# Fitting an antibody to the basic loop of a tRNA-binding protein

The starting design was an antibody Fv, a paired heavy and light variable domain, set against a protruding basic loop of a bacterial tRNA-binding domain-containing protein. Every structure and binding outcome here was computed, and nothing was measured.

Target sequence: MTTITYEEFERVNLRSGTIVKVEEFPRAKKPAFKVWADFGPEIGVLQTSAQVTVHYTPQFLIGRQIVGCVNLGEKNIAGFTSQFLLVGFADESGAICLITVDPKVPNGQKMH

Starting design: VH: EVQLVESGGGLVQPGGSLRLSCAASEFTLSDYFMSWVRQAPGKGLEWVSVIMRDGDTEYADSVKGRFTISRDNSKNTLYLQMNSLRAEDTGVYYCARFQSRGLAYWGQGTLVTVSS VL: DIQMTQSPSSLSASVGDRVTITCQASQDIDDEFNWYQQKPGKAPKLLIFDASRLATGVPSRFSASGSGTDFTFTISSLQPEDIATYYCHQDYSTRDTFGQGTRLEIK

A model of the two together, with the target as the first chain:
């Protein structure tokens, strides 16, 4: 198992955010939603394409606190620019289960 | 189990037309990207066309303007209308379903022969 | 369109040999890349998806790696039933492309 330094860990910019908008994304080849999350006043609202259609509906996602990686650069998916990675874990079927913060924290808090 | 069954292949003269069908069972076609992939005798796989969940379409340059992909959701059937056929269109035509994990489901294929 | 250059076009190997096939994409496609096996007279069968993940029921002697533009497929110990043509495939674009194929034979 390869080890990393604490400095290497800190370079991965993981932030708390709250989902503020969700749209269907039928042009995505892999089933996905368009997701906008508020990462607080320093970072602002960012958008992404997220493959979270198995366990979640737009109604369930809006208002949910999540974790996003905000420093991977931008990626275009079917003409939609992704600005962060909405992080989670795959269950036994491969469907994504999201990470949340409990109790809630301010948006934009860095994971440490 | 998921099944895809192609039909409608046959012998046709250059300039002629054929319509291929792909009957789907155990899933709803409009929930997935559905594709046609063809293979000339002794040759590799060539993507032909896709219909997306919202009904939008894409075509390989070699068939654009001559072929039309469509679906009938009430019959859960995918179609490929092939017009102005050429000898180079000869091959086995497969329908295939995209999902998050590549083209996991394929039909058995239907042979199209374009010959004088 | 994204071009997939597959190498070699044909390969002969003995039972028990390690077999390696490579594929290069004409642009960065992340891990949106798959490998298929096709036996004569049969439809292609998905072996590897997302560049490195084995499809259900695929023996562990099959493996794959890569991301970006350079992808590798390996059979660790060739078996007689592995005689087939192997294809790489990108699903990054809505306009899919396949490599030209690698025909694998037993010596």
């Amino acid at each position: 198992m390869t080890t990393i330094t604490y400095e290497e860990f800190e370079r991965v910019n993981l932030r708390s955010g709250t989902i503020v908008k969700v749209e269907e994304f039928p042009r995505a080849k892999k089933p996905a939603f368009k997701v906008w999350a508020d990462f607080g006043p320093e970072i602002g609202v960012l958008q992404t394409s997220a493959q979270v259609t198995v366990h979640y509906t737009p109604q369930f996602l809006i208002g949910r606190q999540i974790v996003g990686c905000v420093n991977l650069g931008e990626k275009n998916i079917a003409g939609f620019t992704s600005q962060f990675l909405l992080v989670g874990f795959a269950d036994e079927s491969g469907a994504i289960c999201l990470i949340t913060v409990d109790p809630k924290v301010p948006n934009g808090q860095k994971m440490h | 189990e998921v099944q895809l069954v192609e039909s409608g292949g046959g012998l046709v003269q250059p300039g002629g037309s054929l319509r291929l069908s792909c009957a789907a069972s155990e899933f709803t076609l409009s929930d997935y990207f559905m594709s046609w992939v063809r293979q000339a005798p002794g040759k590799g796989l060539e993507w032909v066309s896709v219909i997306m969940r919202d009904g939008d379409t894409e075509y390989a340059d070699s068939v654009k303007g001559r072929f039309t992909i469509s679906r009938d959701n009430s019959k859960n059937t995918l179609y490929l209308q092939m017009n102005s056929l050429r000898a180079e269109d000869t091959g086995v035509y497969y329908c295939a379903r995209f999902q998050s994990r590549g083209l996991a489901y394929w039909g058995q294929g239907t042979l199209v022969t374009v010959s004088s | 369109d994204i071009q997939m250059t597959q190498s070699p076009s044909s390969l002969s190997a003995s039972v028990g040999d390690r077999v390696t096939i490579t594929c290069q994409a004409s642009q960065d496609i992340d891990d949106e890349f798959n490998w298929y096996q096709q036996k004569p007279g049969k439809a292609p069968k998905l072996l590897i998806f997302d560049a490195s993940r084995l499809a259900t029921g695929v023996p562990s002697r099959f493996s794959a790696s890569g991301s970006g533009t350079d992808f590798t497929f390996t059979i660790s110990s060739l078996q007689p039933e592995d005689i087939a043509t192997y294809y790489c495939h990108q699903d990054y674009s809505t306009r899919d492309t396949f490599g030209q194929g690698t025909r694998l034979e037993i010596k």

Numbering runs sequentially along each chain, with no antibody scheme applied. The Fv surrounded the target loop from P26 to P31. Heavy F33 lay across target R27, A28 and K29, while heavy R53 hydrogen-bonded to the loop's backbone. Acidic residues met the positive charges: heavy D56 paired with target R27, light D96 with K29, light E32 and D50 with K30, and light D30 with K75 on a nearby strand.

## The loops around target K29

Light S93H, in CDR-L3, gave a predicted interface about as good as the starting one. The serine's backbone hydrogen bond to target K29 disappeared, and histidine only grazed K29, N76 and A78. The start remained the working design, the one each new mutant was built from and compared with.

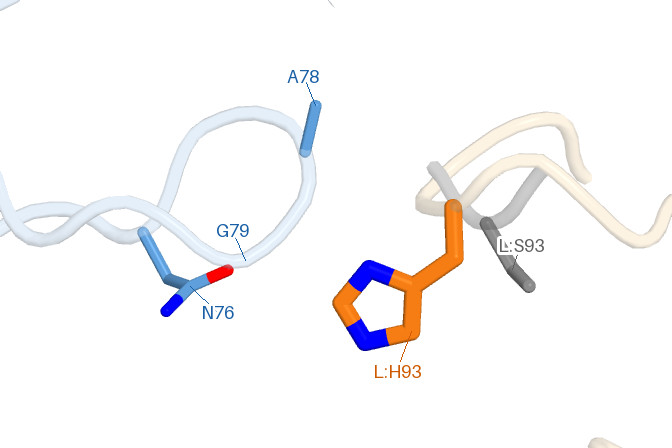
Light S93H near target N76, A78 and G79, with the old binder laid onto the new pose; close-ups show old side chains in gray, new ones in orange and target residues in blue. Only one of the repeated predictions is pictured each time, with dashes for its possible hydrogen bonds; the text follows the consensus of the predictions, so the two can differ.

Heavy F33Y with heavy R53Y brought a predicted loss of binding. The original pair had covered target R27 through K29 and P31, with the arginine bonding to the backbone. The mutant could not be placed reliably, so neither tyrosine could be singled out.

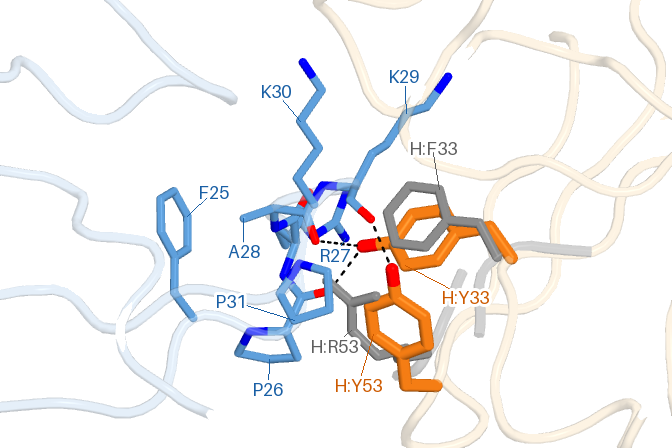
Heavy F33Y and R53Y beside target F25 through P31.

Against the working design, heavy F33W with heavy R101K likely lost on binding. Heavy F33 had rested directly on the basic loop, whereas R101 only brushed target S93 and G94. Tryptophan may have crowded the loop, but no dependable pose emerged to show it.

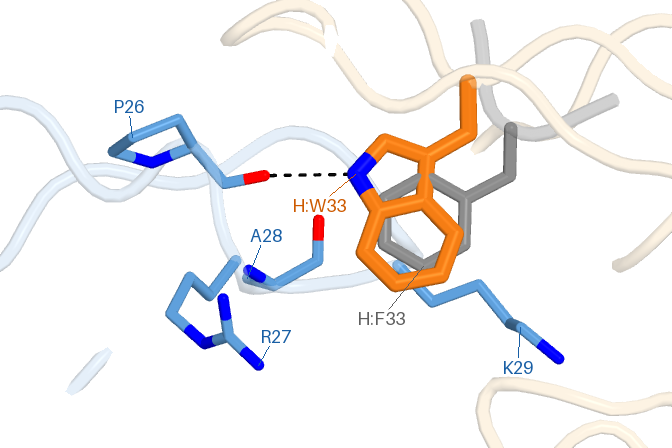
Heavy F33W beside target P26 through K29.

The mutant carrying heavy F33V and light T94D was predicted to grip the target far more tightly. Valine touched only target K29, and heavy M52 now reached that lysine too. Light T94 had hardly met the target, but aspartate formed a salt bridge with R27. Less bulk and an added negative charge plausibly suited this protruding, positive loop together. Both substitutions entered the working design.

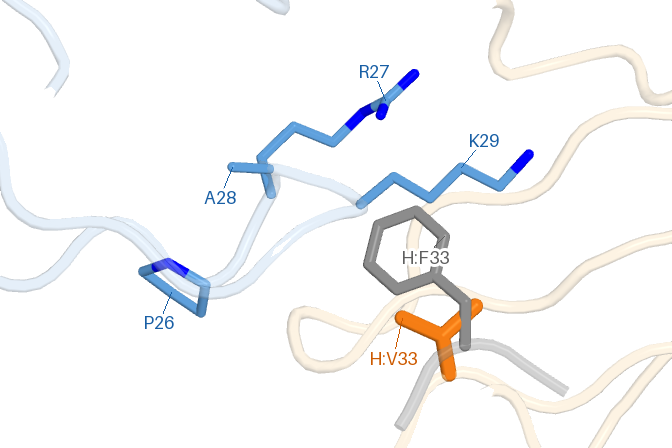
Heavy F33V beside target P26 through K29.

## CDR-H3 and the approach to target P31

Heavy F98S with light F33L left the modelled interface about level with the working design. Heavy F98 had leaned against target K29 and K30, and serine kept no steady contact. Light position 33 had none before or after. The aromatic ring in CDR-H3 seemed dispensable, though neither substitution was kept.

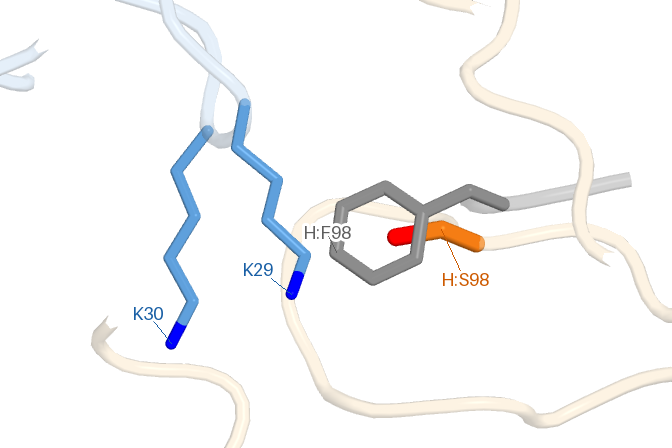
Heavy F98S near target K29 and K30.

The computed outcome of heavy R53L with heavy S100E was weaker binding. Leucine still met target P26 but lost the arginine's contact with P31 and its hydrogen bond to the A28 backbone, which a hydrocarbon side chain cannot supply. Glutamate lay against P31 as serine had, without finding a salt bridge.

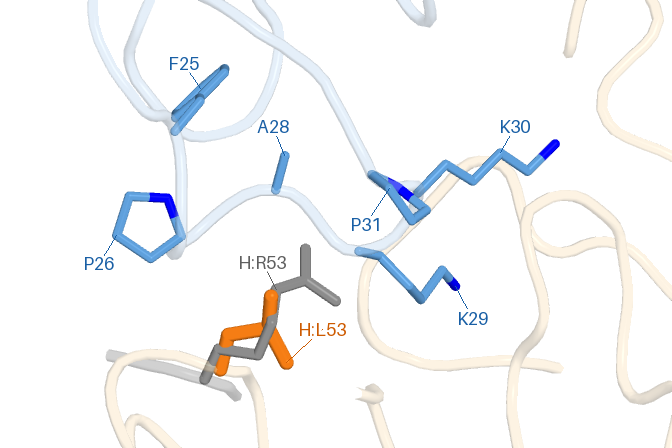
Heavy R53L beside target F25, P26 and A28 through P31.

## The two flanks of the basic loop

Light S93D with light D94T was predicted to lose heavily on binding. Light position 93 kept its backbone bond to target K29, but threonine at 94 gave up the salt bridge to R27, and heavy M52 and D54 also lost touch with that arginine. Moving the acid one residue along apparently could not replace the direct pairing.

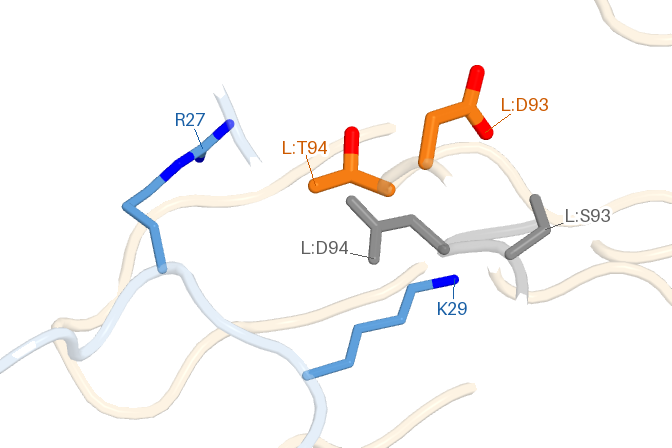
Light D94T and S93D near target R27 and K29.

With heavy R53N and heavy S100I, the expected grip was far looser. Both original residues had touched target P31, and the mutant had no trustworthy placement. Asparagine can donate hydrogen bonds but may have been too short to stand in for arginine; the isoleucine could also have contributed.

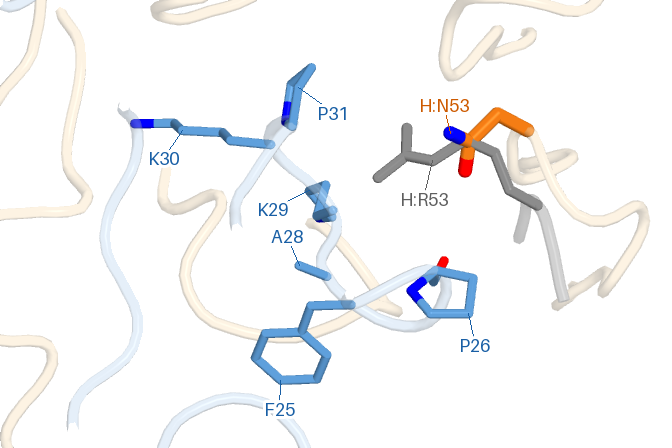
Heavy R53N beside target F25, P26 and A28 through P31.

Heavy R53P with light Y92R gave a much poorer predicted interface, again with an uncertain pose. Proline removed arginine's reach toward target A28 and could have strained CDR-H2. The other substitution put a positive charge where tyrosine had skimmed target K75. Either might have hurt.

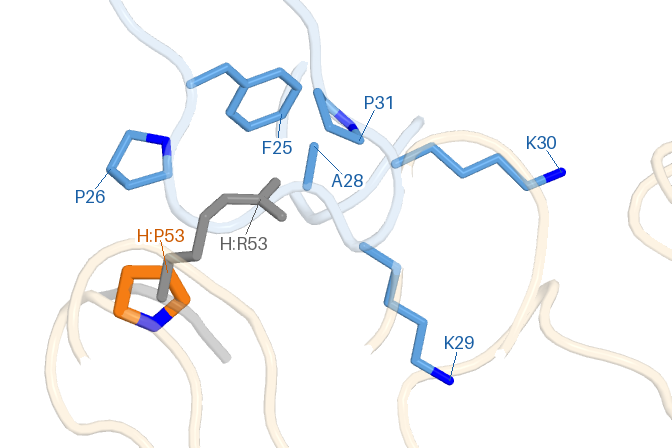
Heavy R53P beside target F25, P26 and A28 through P31.

Light R53N with light D94N produced a large predicted loss of binding. Light R53, in CDR-L2, had rested against target G94, while light D94 paired with R27. The new contacts could not be resolved, but asparagine lacks the charge needed for that salt bridge.

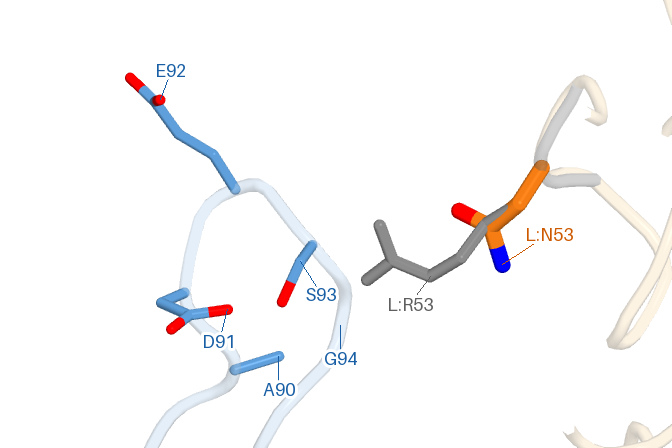
Light R53N near target A90 through G94, with the mutant laid onto the earlier design's pose.

Heavy D54Q with light S93W likely fell far behind on binding. Heavy D54 had sat against target P26 and R27, and light S93 had bonded to K29 through its backbone. With no reliable pose, the lost negative charge and the added bulk both remained possible causes.

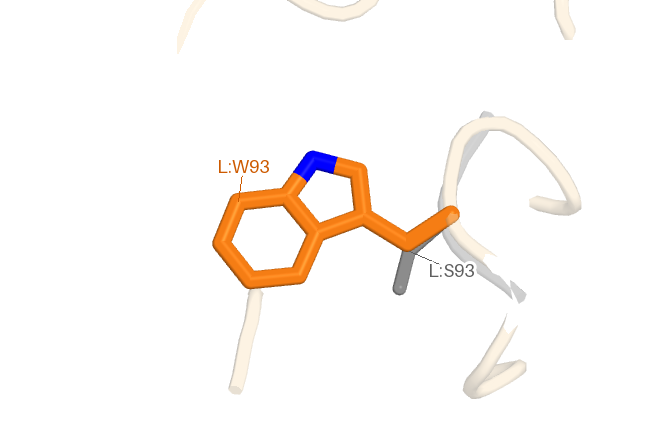
Light S93W, with the mutant laid onto the earlier design's pose and no target residue close enough to draw.

## The heavy-chain center and its polar surroundings

The heavy V33T mutant was predicted to hold the target about as tightly as the working design. Threonine, similar in size to valine, kept the contact with target K29 and added a hydrogen bond to its backbone. Heavy R53 and D54 gained backbone bonds too, while light D50 lost its salt bridge to K30. Valine stayed.

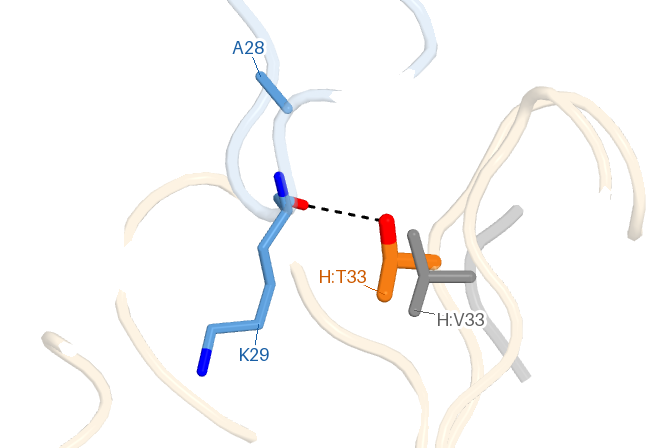
Heavy V33T beside target A28 and K29.

Heavy R101H with light Y92F also left the computed interface roughly level. Histidine dropped the arginine's hydrogen bond to the backbone of target S93, and phenylalanine skimmed K75 as tyrosine had. Neither that bond nor the tyrosine hydroxyl appeared essential, and the working design was unchanged.

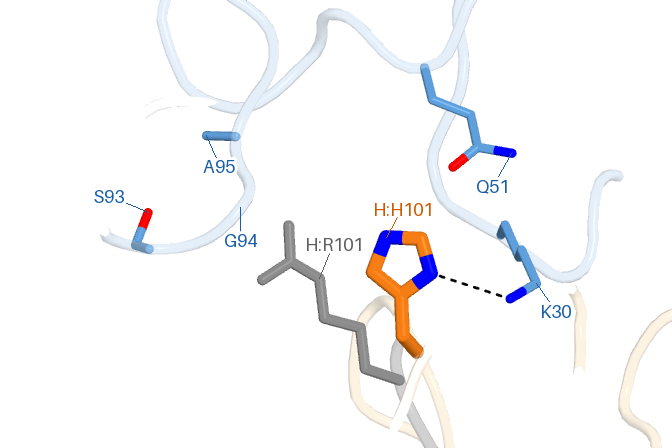
Heavy R101H near target K30, Q51 and S93 through A95.

Heavy V33F caused a large predicted drop in binding. Valine had fitted against target K29, but restoring phenylalanine left no convincing pose. This lone substitution showed that heavy position 33 mattered with light D94 present, probably because the ring obstructed that arrangement of the loop.

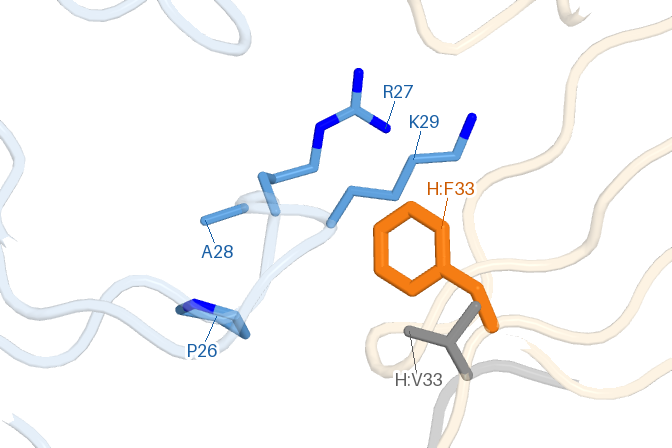
Heavy V33F beside target P26 through K29.

## Around target R27 and the lysines

Heavy D56T with light D91N likely trailed the working design on binding. Threonine still touched target R27 but formed no salt bridge, and the bridge from heavy E58 to R27 vanished too. Light D91 had paired with target K30, which asparagine scarcely reached. Losing charge partners on both sides probably explained the decline.

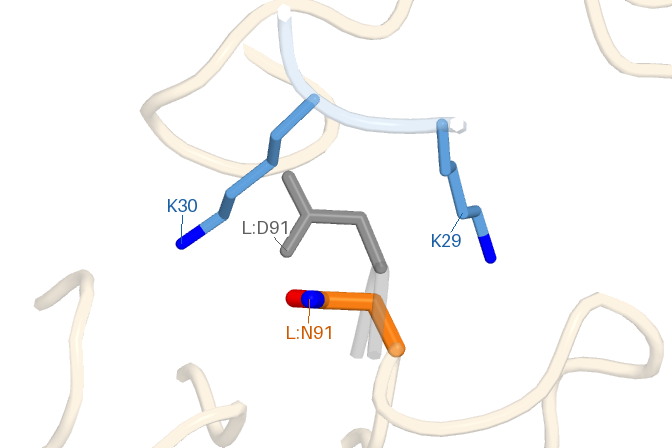
Light D91N near target K29 and K30.

The mutant with heavy Q99N and light D30R was predicted to grip more tightly. Heavy position 99 had no steady target contact in either form. Light R30 gave up the salt bridge to target K75 and only brushed L72, G73 and K75. Light E32 took over that pairing, while light D50 lost its bridge to K30. These contacts did not clearly explain the gain, and neither substitution was tested alone. Both joined the working design.

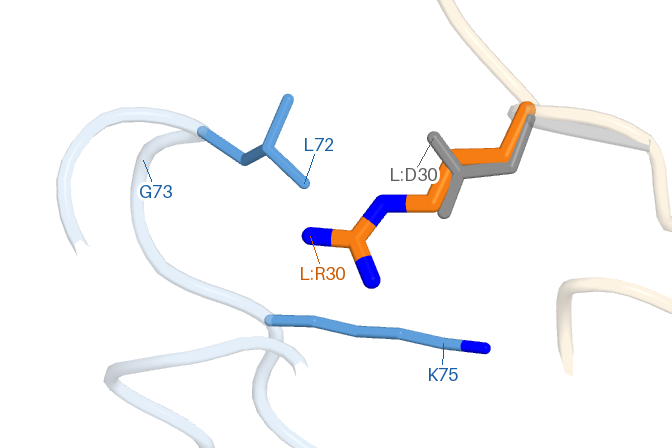
Light D30R near target L72, G73 and K75, with the old binder laid onto the new pose.

Heavy F98T improved the predicted interface over the working design and was kept. Phenylalanine had pressed against target K29 and K30, whereas threonine just grazed K29, and light D91 gained a backbone hydrogen bond to that lysine. The loop may have settled differently, but shrinking alone was not a sufficient explanation, since serine had only tied in a different background.

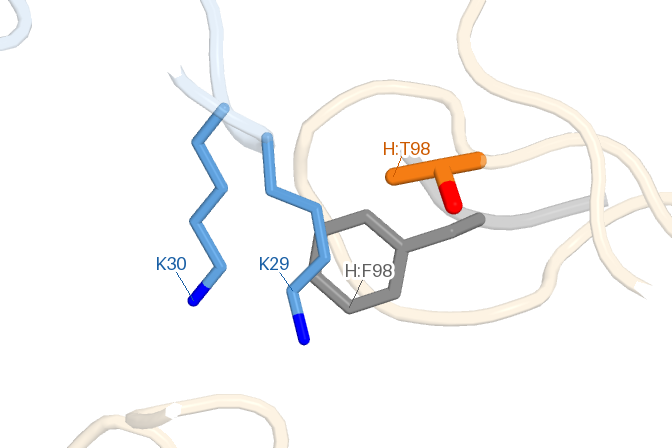
Heavy F98T near target K29 and K30.

## The assembled interface

The best design carried heavy F33V, F98T and Q99N with light D30R and T94D. Its modelled interface was confident, and it was predicted to bind far better than the start.

Final design: VH: EVQLVESGGGLVQPGGSLRLSCAASEFTLSDYVMSWVRQAPGKGLEWVSVIMRDGDTEYADSVKGRFTISRDNSKNTLYLQMNSLRAEDTGVYYCARTNSRGLAYWGQGTLVTVSS VL: DIQMTQSPSSLSASVGDRVTITCQASQDIRDEFNWYQQKPGKAPKLLIFDASRLATGVPSRFSASGSGTDFTFTISSLQPEDIATYYCHQDYSDRDTFGQGTRLEIK

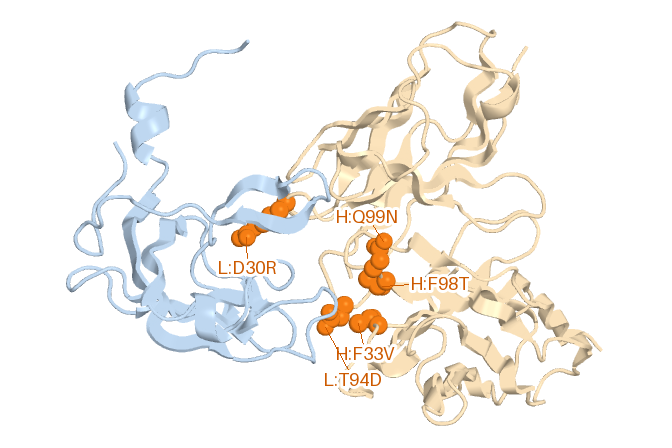
The final complex, with the target in pale blue, the binder in pale orange and side chains that differ from the start as orange spheres.

## What this target wants

The predictions favored well-placed acids around the basic loop: heavy D56, heavy E58 and light D94 for target R27, light D96 for K29, and light D91 and E32 for K30, with E32 also serving K75. Mutants that neutralized light D94, or heavy D56 and light D91, fared worse, always as double substitutions. The salt bridges from light D30 and D50 appeared expendable.

Beside target K29, the models preferred a small branched residue, valine or threonine, at heavy 33, and threonine over phenylalanine at heavy 98. They also favored a long hydrogen-bond donor at heavy 53, where arginine reached the target A28 backbone and P31. Every replacement there did worse, though each came with a second substitution.

The predictions argued against an aromatic ring at heavy 33, against replacing heavy R53, and against removing the acids that met target R27.